User: The target is excisionase from Photobacterium.

Target sequence: MMNIYQVEPNKWVSNVLIEAITGLTERRIKEYRMYAWQEGIHFKHASPKGTNGTTAKLMYNRIEIDRFFDNNKRVS

Starting nanobody, numbered sequentially: EVQLVESGGGVVQPGGSLRLSCAASGFTISRYYMYWYRQAAGIERELIASIYIDGVTRYVDSVKGRFTISRDNSENTMYLQMNSLRAEDTGLYYCAALLILPDRGLDIYWGQGTLVTVSS

Computed backbone of the complex, before any changes:
Amino acid sequence: MMNIYQVEPNKWVSNVLIEAITGLTERRIKEYRMYAWQEGIHFKHASPKGTNGTTAKLMYNRIEIDRFFDNNKRVS
Amino acid sequence: EVQLVESGGGVVQPGGSLRLSCAASGFTISRYYMYWYRQAAGIERELIASIYIDGVTRYVDSVKGRFTISRDNSENTMYLQMNSLRAEDTGLYYCAALLILPDRGLDIYWGQGTLVTVSS
Repeated sequence: MMNIYQVEPNKWVSNVLIEAITGLTERRIKEYRMYAWQEGIHFKHASPKGTNGTTAKLMYNRIEIDRFFDNNKRVS
Repeated sequence: EVQLVESGGGVVQPGGSLRLSCAASGFTISRYYMYWYRQAAGIERELIASIYIDGVTRYVDSVKGRFTISRDNSENTMYLQMNSLRAEDTGLYYCAALLILPDRGLDIYWGQGTLVTVSS
């Protein structure tokens, strides 16, 4: 019997999971994408933005987003 | 009141280097997420480099290995060393300081920008 007490989630996850683990609304996540997070680090498009840029799905780096918020906790 | 003043922009040939400065007053930069953005004509501002409160740095792929963000806490100044400059690096460069509010909103202080032109 395998003892699974720590399962690493996928590094790149959808907005649904990020909303669930951060508690942020979709609107708030957009603000973080626009002003606080960096493409290629905290989020990426599922396809290159060279087609027309209107329908690319976004994926989020759960590990980097956790680090981002952990950094803020250290200061306060 | 919070103020950010960028300097060090100019005209440079491809392959050249520039060092940008962002002098801050009214707050202590080591207590904020600090950012460099750039904006080319006709496109939205792009966040290109950040230095986190604990000093960890992050870069977008297009500048990684060529640009270095740093700060001097005793001078309350952030820097961007830009090496191996390319025409695509041309734009207005802004520094920004970011605070996460209790409601998880973002409060952002912007500088006025310094122009970097890479052309032969």

Expert: All structures and binding effects here are computed estimates that only experiments could confirm.

User: Suppose the binder has I to S at position 53 and D to G at position 103. Is it predicted to become a poorer binder?

Expert: Yes, a far poorer one, so the starting design remains the parent. There, I53 in CDR2 rests against target V75 and hydrogen bonds through its backbone to target N71, while D103 in CDR3 forms a salt bridge with target R28. The variant gives up both a nonpolar surface and a charge pair, but it cannot be placed reliably, so the cause is uncertain.

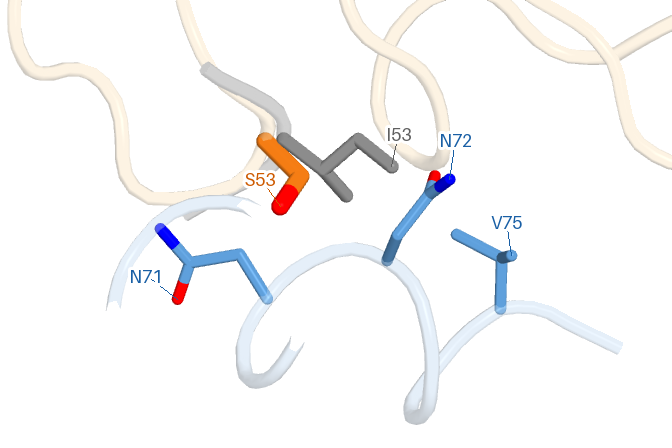
I to S at position 53, with the old side chain gray, the new one orange, and target N71, N72 and V75 blue. The close-ups each come from a single predicted structure, whose polar contacts are dashed; a bond that most other predictions lack is treated as absent in the text.

User: Would D to N at position 54 and R to G at position 104 leave it binding any differently?

Expert: Yes, more strongly in the prediction, and this becomes the parent. Binder position 54 loses its salt bridge to target R74 and its hold on target N71. G104 keeps a backbone hydrogen bond to target Y32 but drops the arginine's contacts with target T22 and L24. These losses do not explain the gain.

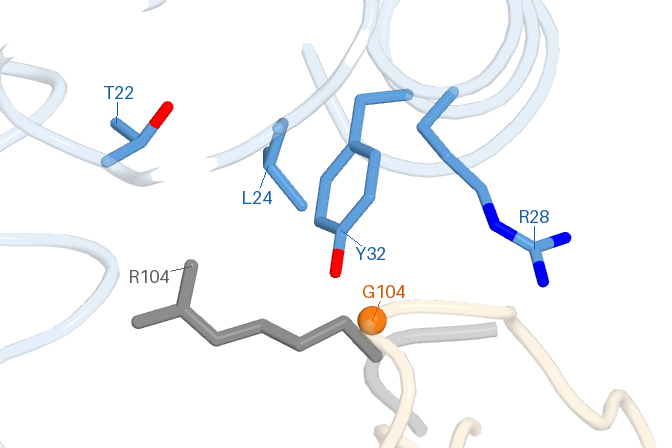
R to G at position 104, with target T22, L24, R28 and Y32.

User: Classify the predicted effect on binding of N to Y at position 54 with I to F at position 108: increased, decreased or unchanged.

Expert: Greatly decreased, and the parent stays. Its N54 has no stable contact, while I108 in CDR3 lies against target Y35. The larger aromatic side chains may be hard to accommodate, though there is no dependable model of the complex to show it.

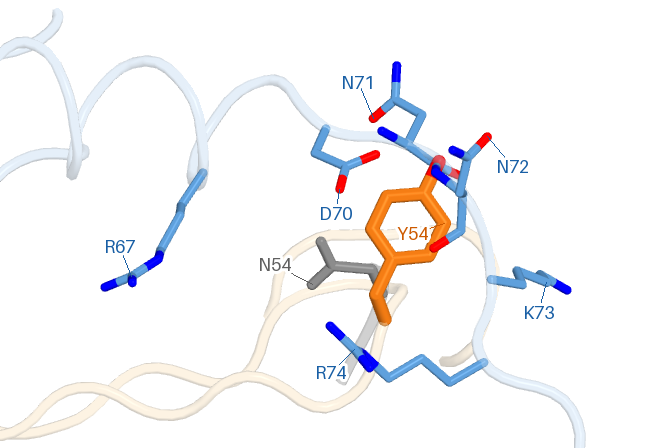
N to Y at position 54, overlaid on the parent's pose, with target N71, N72 and R74.

User: Is the variant with Y to R at position 35 and L to W at position 99 predicted to bind better than, worse than or the same as the parent?

Expert: Better, and both substitutions carry forward. The binder's Y35 in CDR1 only grazes the target's Y35, whereas R35 hydrogen bonds to the backbone of target Y35, A36 and W37. Arginine's reach and multiple donors suit exposed carbonyls. In CDR3, L99 has no lasting partner, but W99 lies against target R74, and an aromatic ring is a good match for arginine. Either substitution could supply the gain.

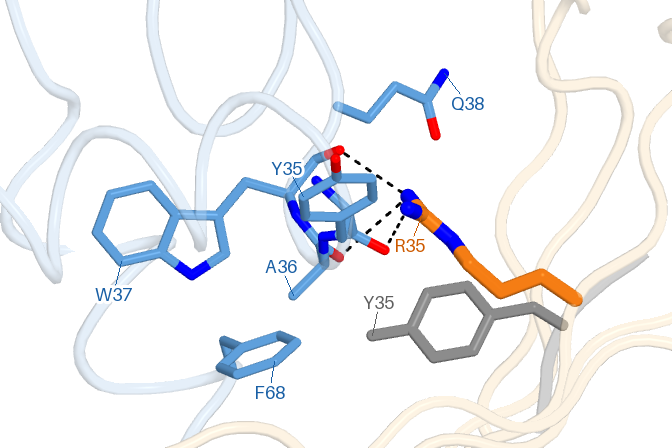
Y to R at position 35, with target Y35, A36 and W37.

User: Might R to Y at position 31 with L to K at position 106 be expected to bind more poorly?

Expert: Yes, much poorer binding is expected, so neither is kept. The parent's R31 in CDR1 touches target R74 despite their like charges, and L106 in CDR3 sits against target E31, Y32 and A36. No trustworthy pose emerges for the variant. Putting a charged lysine on that partly nonpolar patch is one plausible cost.

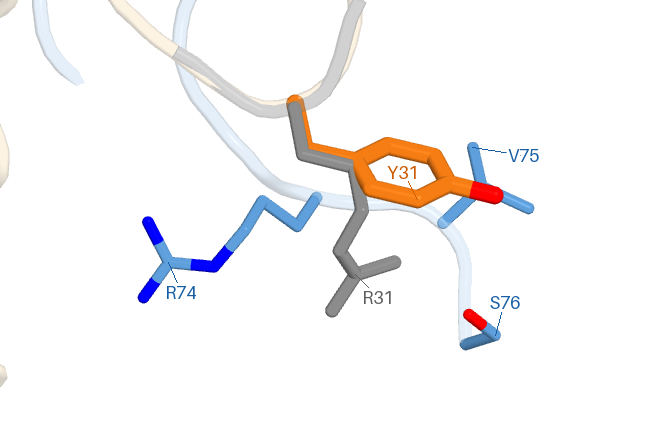
R to Y at position 31, overlaid on the parent's pose, with target R74, V75 and S76.

User: What is the net effect of Y to N at position 33 and G to L at position 104?

Expert: A net loss in predicted binding, and the parent stands. Its Y33 in CDR1 touches target A36, F68 and N72 and hydrogen bonds to the A36 backbone; N33 reaches only N72. Binder L104 adds contact with target L24, which may be too little to offset uncovering the F68 ring.

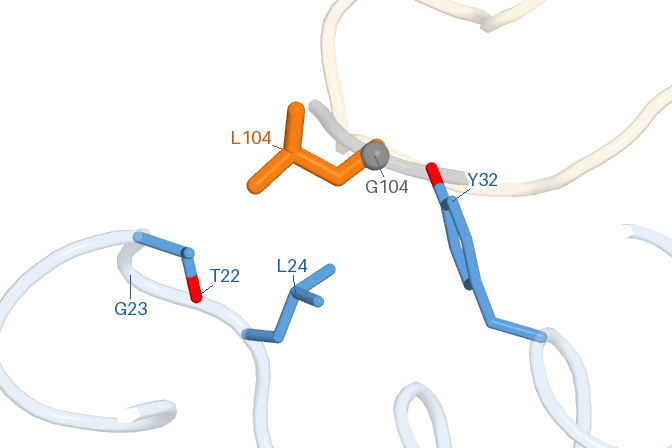
G to L at position 104, with target T22, G23, L24 and Y32.

User: Suppose Y to M at position 33 and L to G at position 101 are present. Would this be a poorer binder?

Expert: No, a better one by prediction, and it is the new parent. M33 gives up target A36 but keeps F68 and N72, and its flexible nonpolar chain may fit well against the ring. In CDR3, L101 has no consistent contact and G101 just brushes target R74. Binder R31 and I53 gain backbone hydrogen bonds to target R74 and N71 respectively, while bonds to target Y35 and W37 disappear. The two substitutions' contributions cannot be separated.

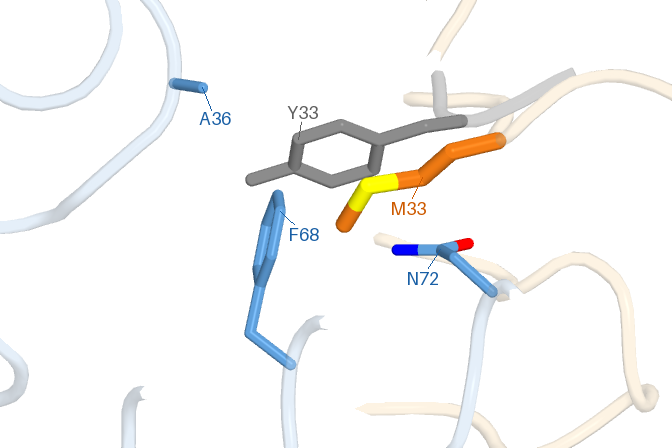
Y to M at position 33, with target A36, F68 and N72.

User: Would I to W at position 53 and I to M at position 108 make it bind any differently?

Expert: Yes, far more weakly in the model, so both are dropped. The parent's I53 hydrogen bonds through its backbone to target N71 and N72 and nestles against N72 and R74, while its I108 meets target Y35. Tryptophan may crowd the close backbone pairing, but the variant has no reliable placement to confirm this.

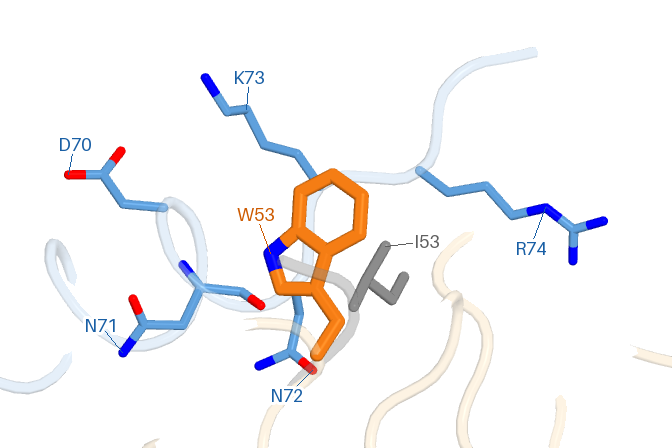
I to W at position 53, with target N71, N72 and R74.

User: Classify the effect of I to Q at position 53 with G to W at position 105 as increased, decreased or unchanged binding.

Expert: Predicted binding is sharply decreased, and the parent is retained. Q53 keeps the backbone bonds and adds a hydrogen bond to target K73, and W105 in CDR3 leans on target R28, which glycine hardly reaches. However, binder positions 31 and 53 lose target R74, and binder I100 loses target F69. The lost contacts may matter more than the new ones.

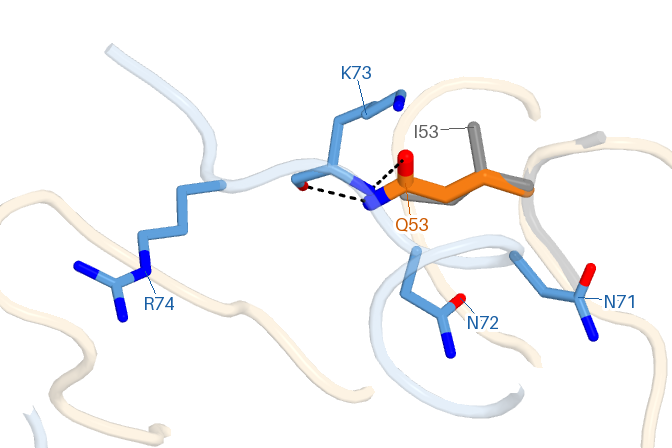
I to Q at position 53, with target N71, N72, K73 and R74.

User: Is M to F at position 33 with Y to N at position 52 better, worse or the same for binding?

Expert: Far worse, as computed, and neither carries forward. In the parent, both M33 and Y52 of CDR2 press on target F68, and Y52 also meets target N71. A short polar asparagine could leave F68 uncovered, or the rigid phenylalanine could fit badly. Without a credible pose, both remain guesses.

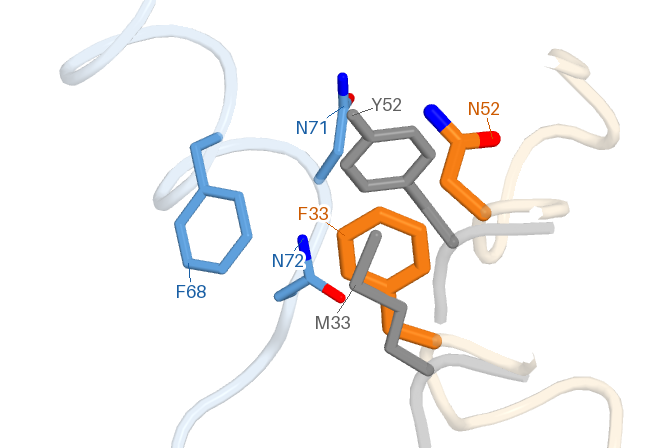
M to F at position 33 and Y to N at position 52, with target F68, N71 and N72.

User: Might R to Q at position 31 with I to H at position 53 bind more poorly?

Expert: Yes, far poorer binding is expected, leaving the parent in place. Q31 loses target R74 and only skims V75, while H53 retains just the backbone pairing with target N71. Binder W99 and I100 also let go of R74, suggesting that the hold on this end of the target loosens as a whole.

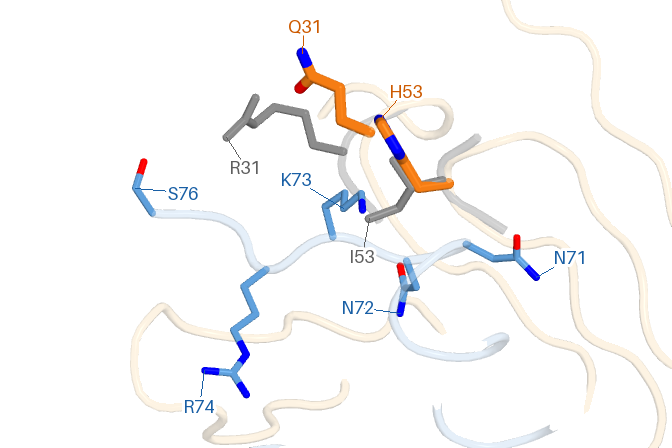
I to H at position 53 and R to Q at position 31, with target N71, N72 and R74.

User: What is the net effect of I to V at position 53 and V to L at position 56?

Expert: Essentially no net effect on predicted binding, so the parent stays. V53 reproduces the isoleucine's contacts with target N71, N72 and R74, perhaps because both branch at the beta carbon. In the same loop, L56 makes less contact with target N71 than V56 does, at no evident cost.

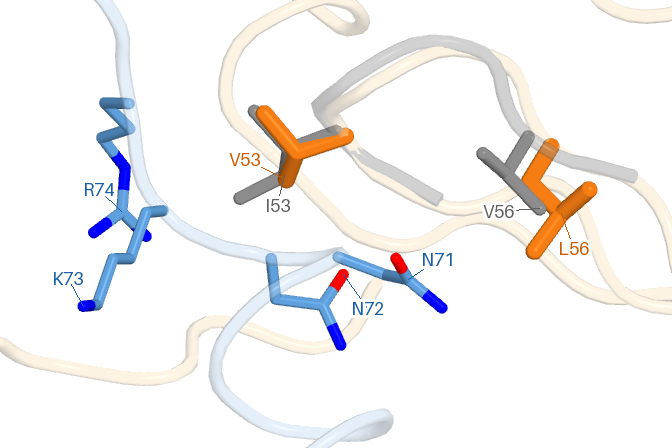
I to V at position 53 and V to L at position 56, with target N71, N72 and R74.

User: Suppose it carries I to L at position 53 and L to W at position 106. Would it become a poorer binder?

Expert: Yes, a much poorer one in the prediction, and the pair is set aside. L53 still touches target N72 and R74 but loses the backbone bond to N72. W106 keeps target Y32 and trades A36 for E31 and Y35, while binder I108 loses target Y35 and binder R31 stops resting against target R74. The bulky ring may displace I108, or leucine's different branching may unsettle CDR2.

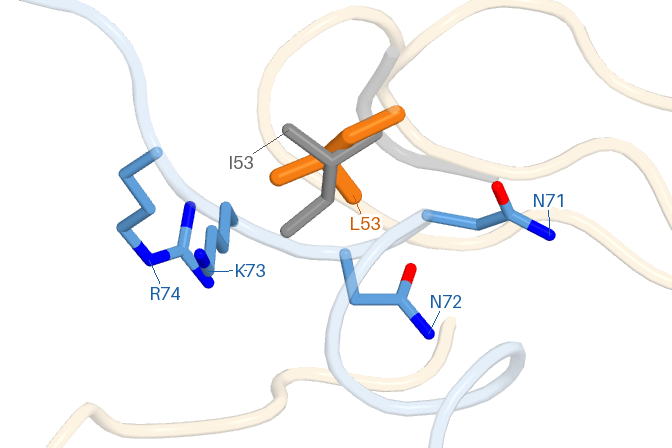
I to L at position 53, with target N71, N72, K73 and R74.

User: Would R to L at position 31 and D to M at position 103 leave it binding any differently?

Expert: No, essentially no differently in the model, and the parent is kept. L31 preserves the backbone hydrogen bond to target R74, shedding both the side-chain contact and the like-charge pairing. M103 loses the salt bridge with target R28. Either neither side chain matters much, or the effects cancel.

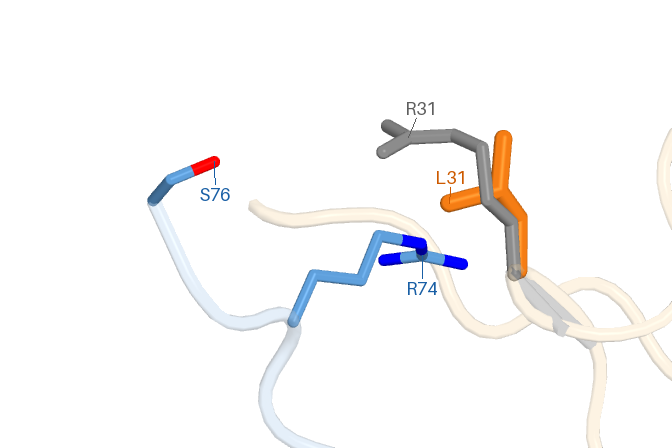
R to L at position 31, with target R74 and S76.

User: Classify binding with M to N at position 33 and I to V at position 100 as increased, decreased or unchanged.

Expert: Decreased, by prediction, so neither is adopted. N33 keeps target N72 but loses F68, and the shorter V100 in CDR3 keeps target F68, F69 and N72 but loses Y32. Both variants with N33 lose its contact with F68 and fare worse, suggesting a need for nonpolar surface here, although neither isolates that substitution.

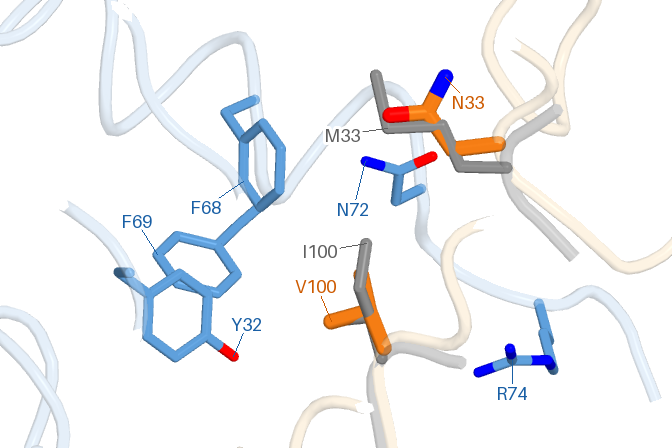
I to V at position 100 and M to N at position 33, with target Y32, F68, F69 and N72.

User: Is G to Q at position 105 with L to K at position 106 better, worse or the same as the parent?

Expert: Far worse in predicted binding, and the parent remains. The binder docks differently: K106 has no stable partner where L106 covers target Y32 and A36, and position 105 moves from grazing target R28 and Y32 to grazing R74. Both variants with K106 do badly, consistent with this patch disfavoring a lysine.

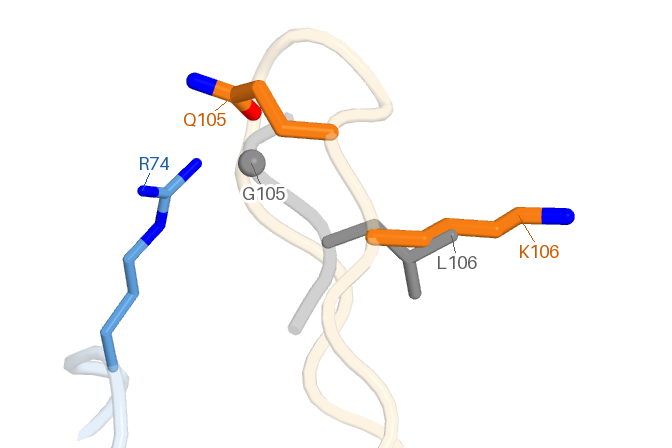
L to K at position 106 and G to Q at position 105, with the parent overlaid on the variant's pose and target R74 drawn.

User: Might M to K at position 33 with N to S at position 54 bind more poorly?

Expert: Yes, much poorer binding is expected, and both are discarded. In this parent, N54 lies against target N71 and hydrogen bonds to it through both backbone and side chain, while M33 covers target F68 and N72. Serine may be too short, and lysine may bury a charge, but the variant's placement is too uncertain to tell.

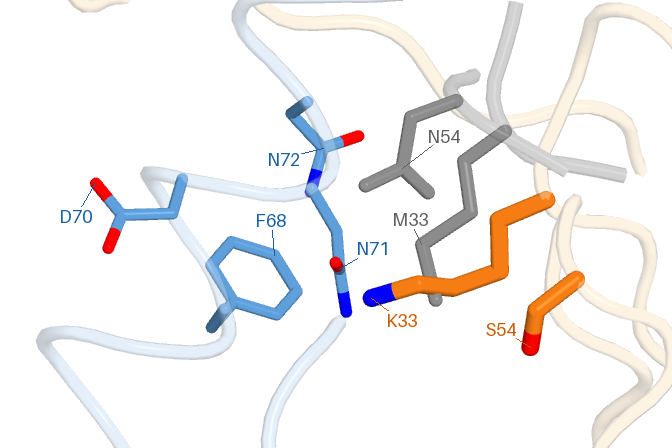
M to K at position 33 and N to S at position 54, with target F68, N71 and N72.

User: Which design is best overall?

Expert: The current parent, which is predicted to bind far better than the start, with a confidently modelled interface. It carries Y to M at position 33, Y to R at position 35, D to N at position 54, L to W at position 99, L to G at position 101 and R to G at position 104.

Its sequence: EVQLVESGGGVVQPGGSLRLSCAASGFTISRYMMRWYRQAAGIERELIASIYINGVTRYVDSVKGRFTISRDNSENTMYLQMNSLRAEDTGLYYCAALWIGPDGGLDIYWGQGTLVTVSS

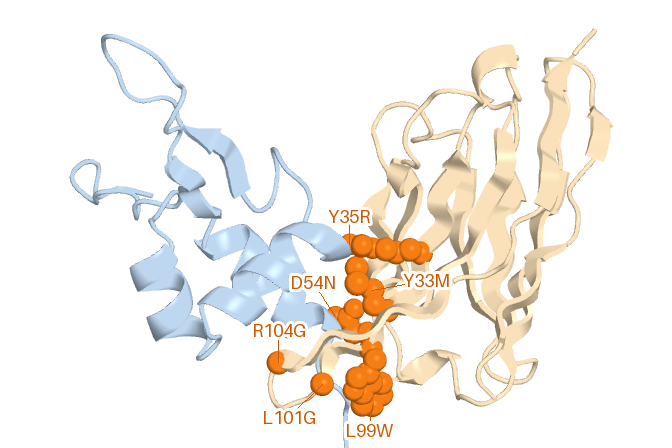
The whole complex, with the target pale blue, the binder pale orange and the side chains that differ from the start as orange spheres.

User: What does this target want from a binder?

Expert: The predictions favor nonpolar cover for the target's aromatic residues: binder M33, Y52 and I100 around target F68, with I100 also reaching F69, binder L106 on target Y32 and A36, and binder I108 on target Y35.

They also favor a close fit along target N71 to R74, with a beta-branched isoleucine or valine at binder position 53, N54 hydrogen bonding to target N71, and W99 against target R74. Binder R35 supplies a donor for the target A36 backbone, and G104 bonds to target Y32 without needing a side chain. Binder positions 31, 56 and 103 appear more tolerant.

The predictions disfavor other side-chain shapes at position 53, asparagine or lysine at 33, lysine or tryptophan at 106, and the replacements tried for Y52 and I108. Because the substitutions all come in pairs, each single-position preference is an inference.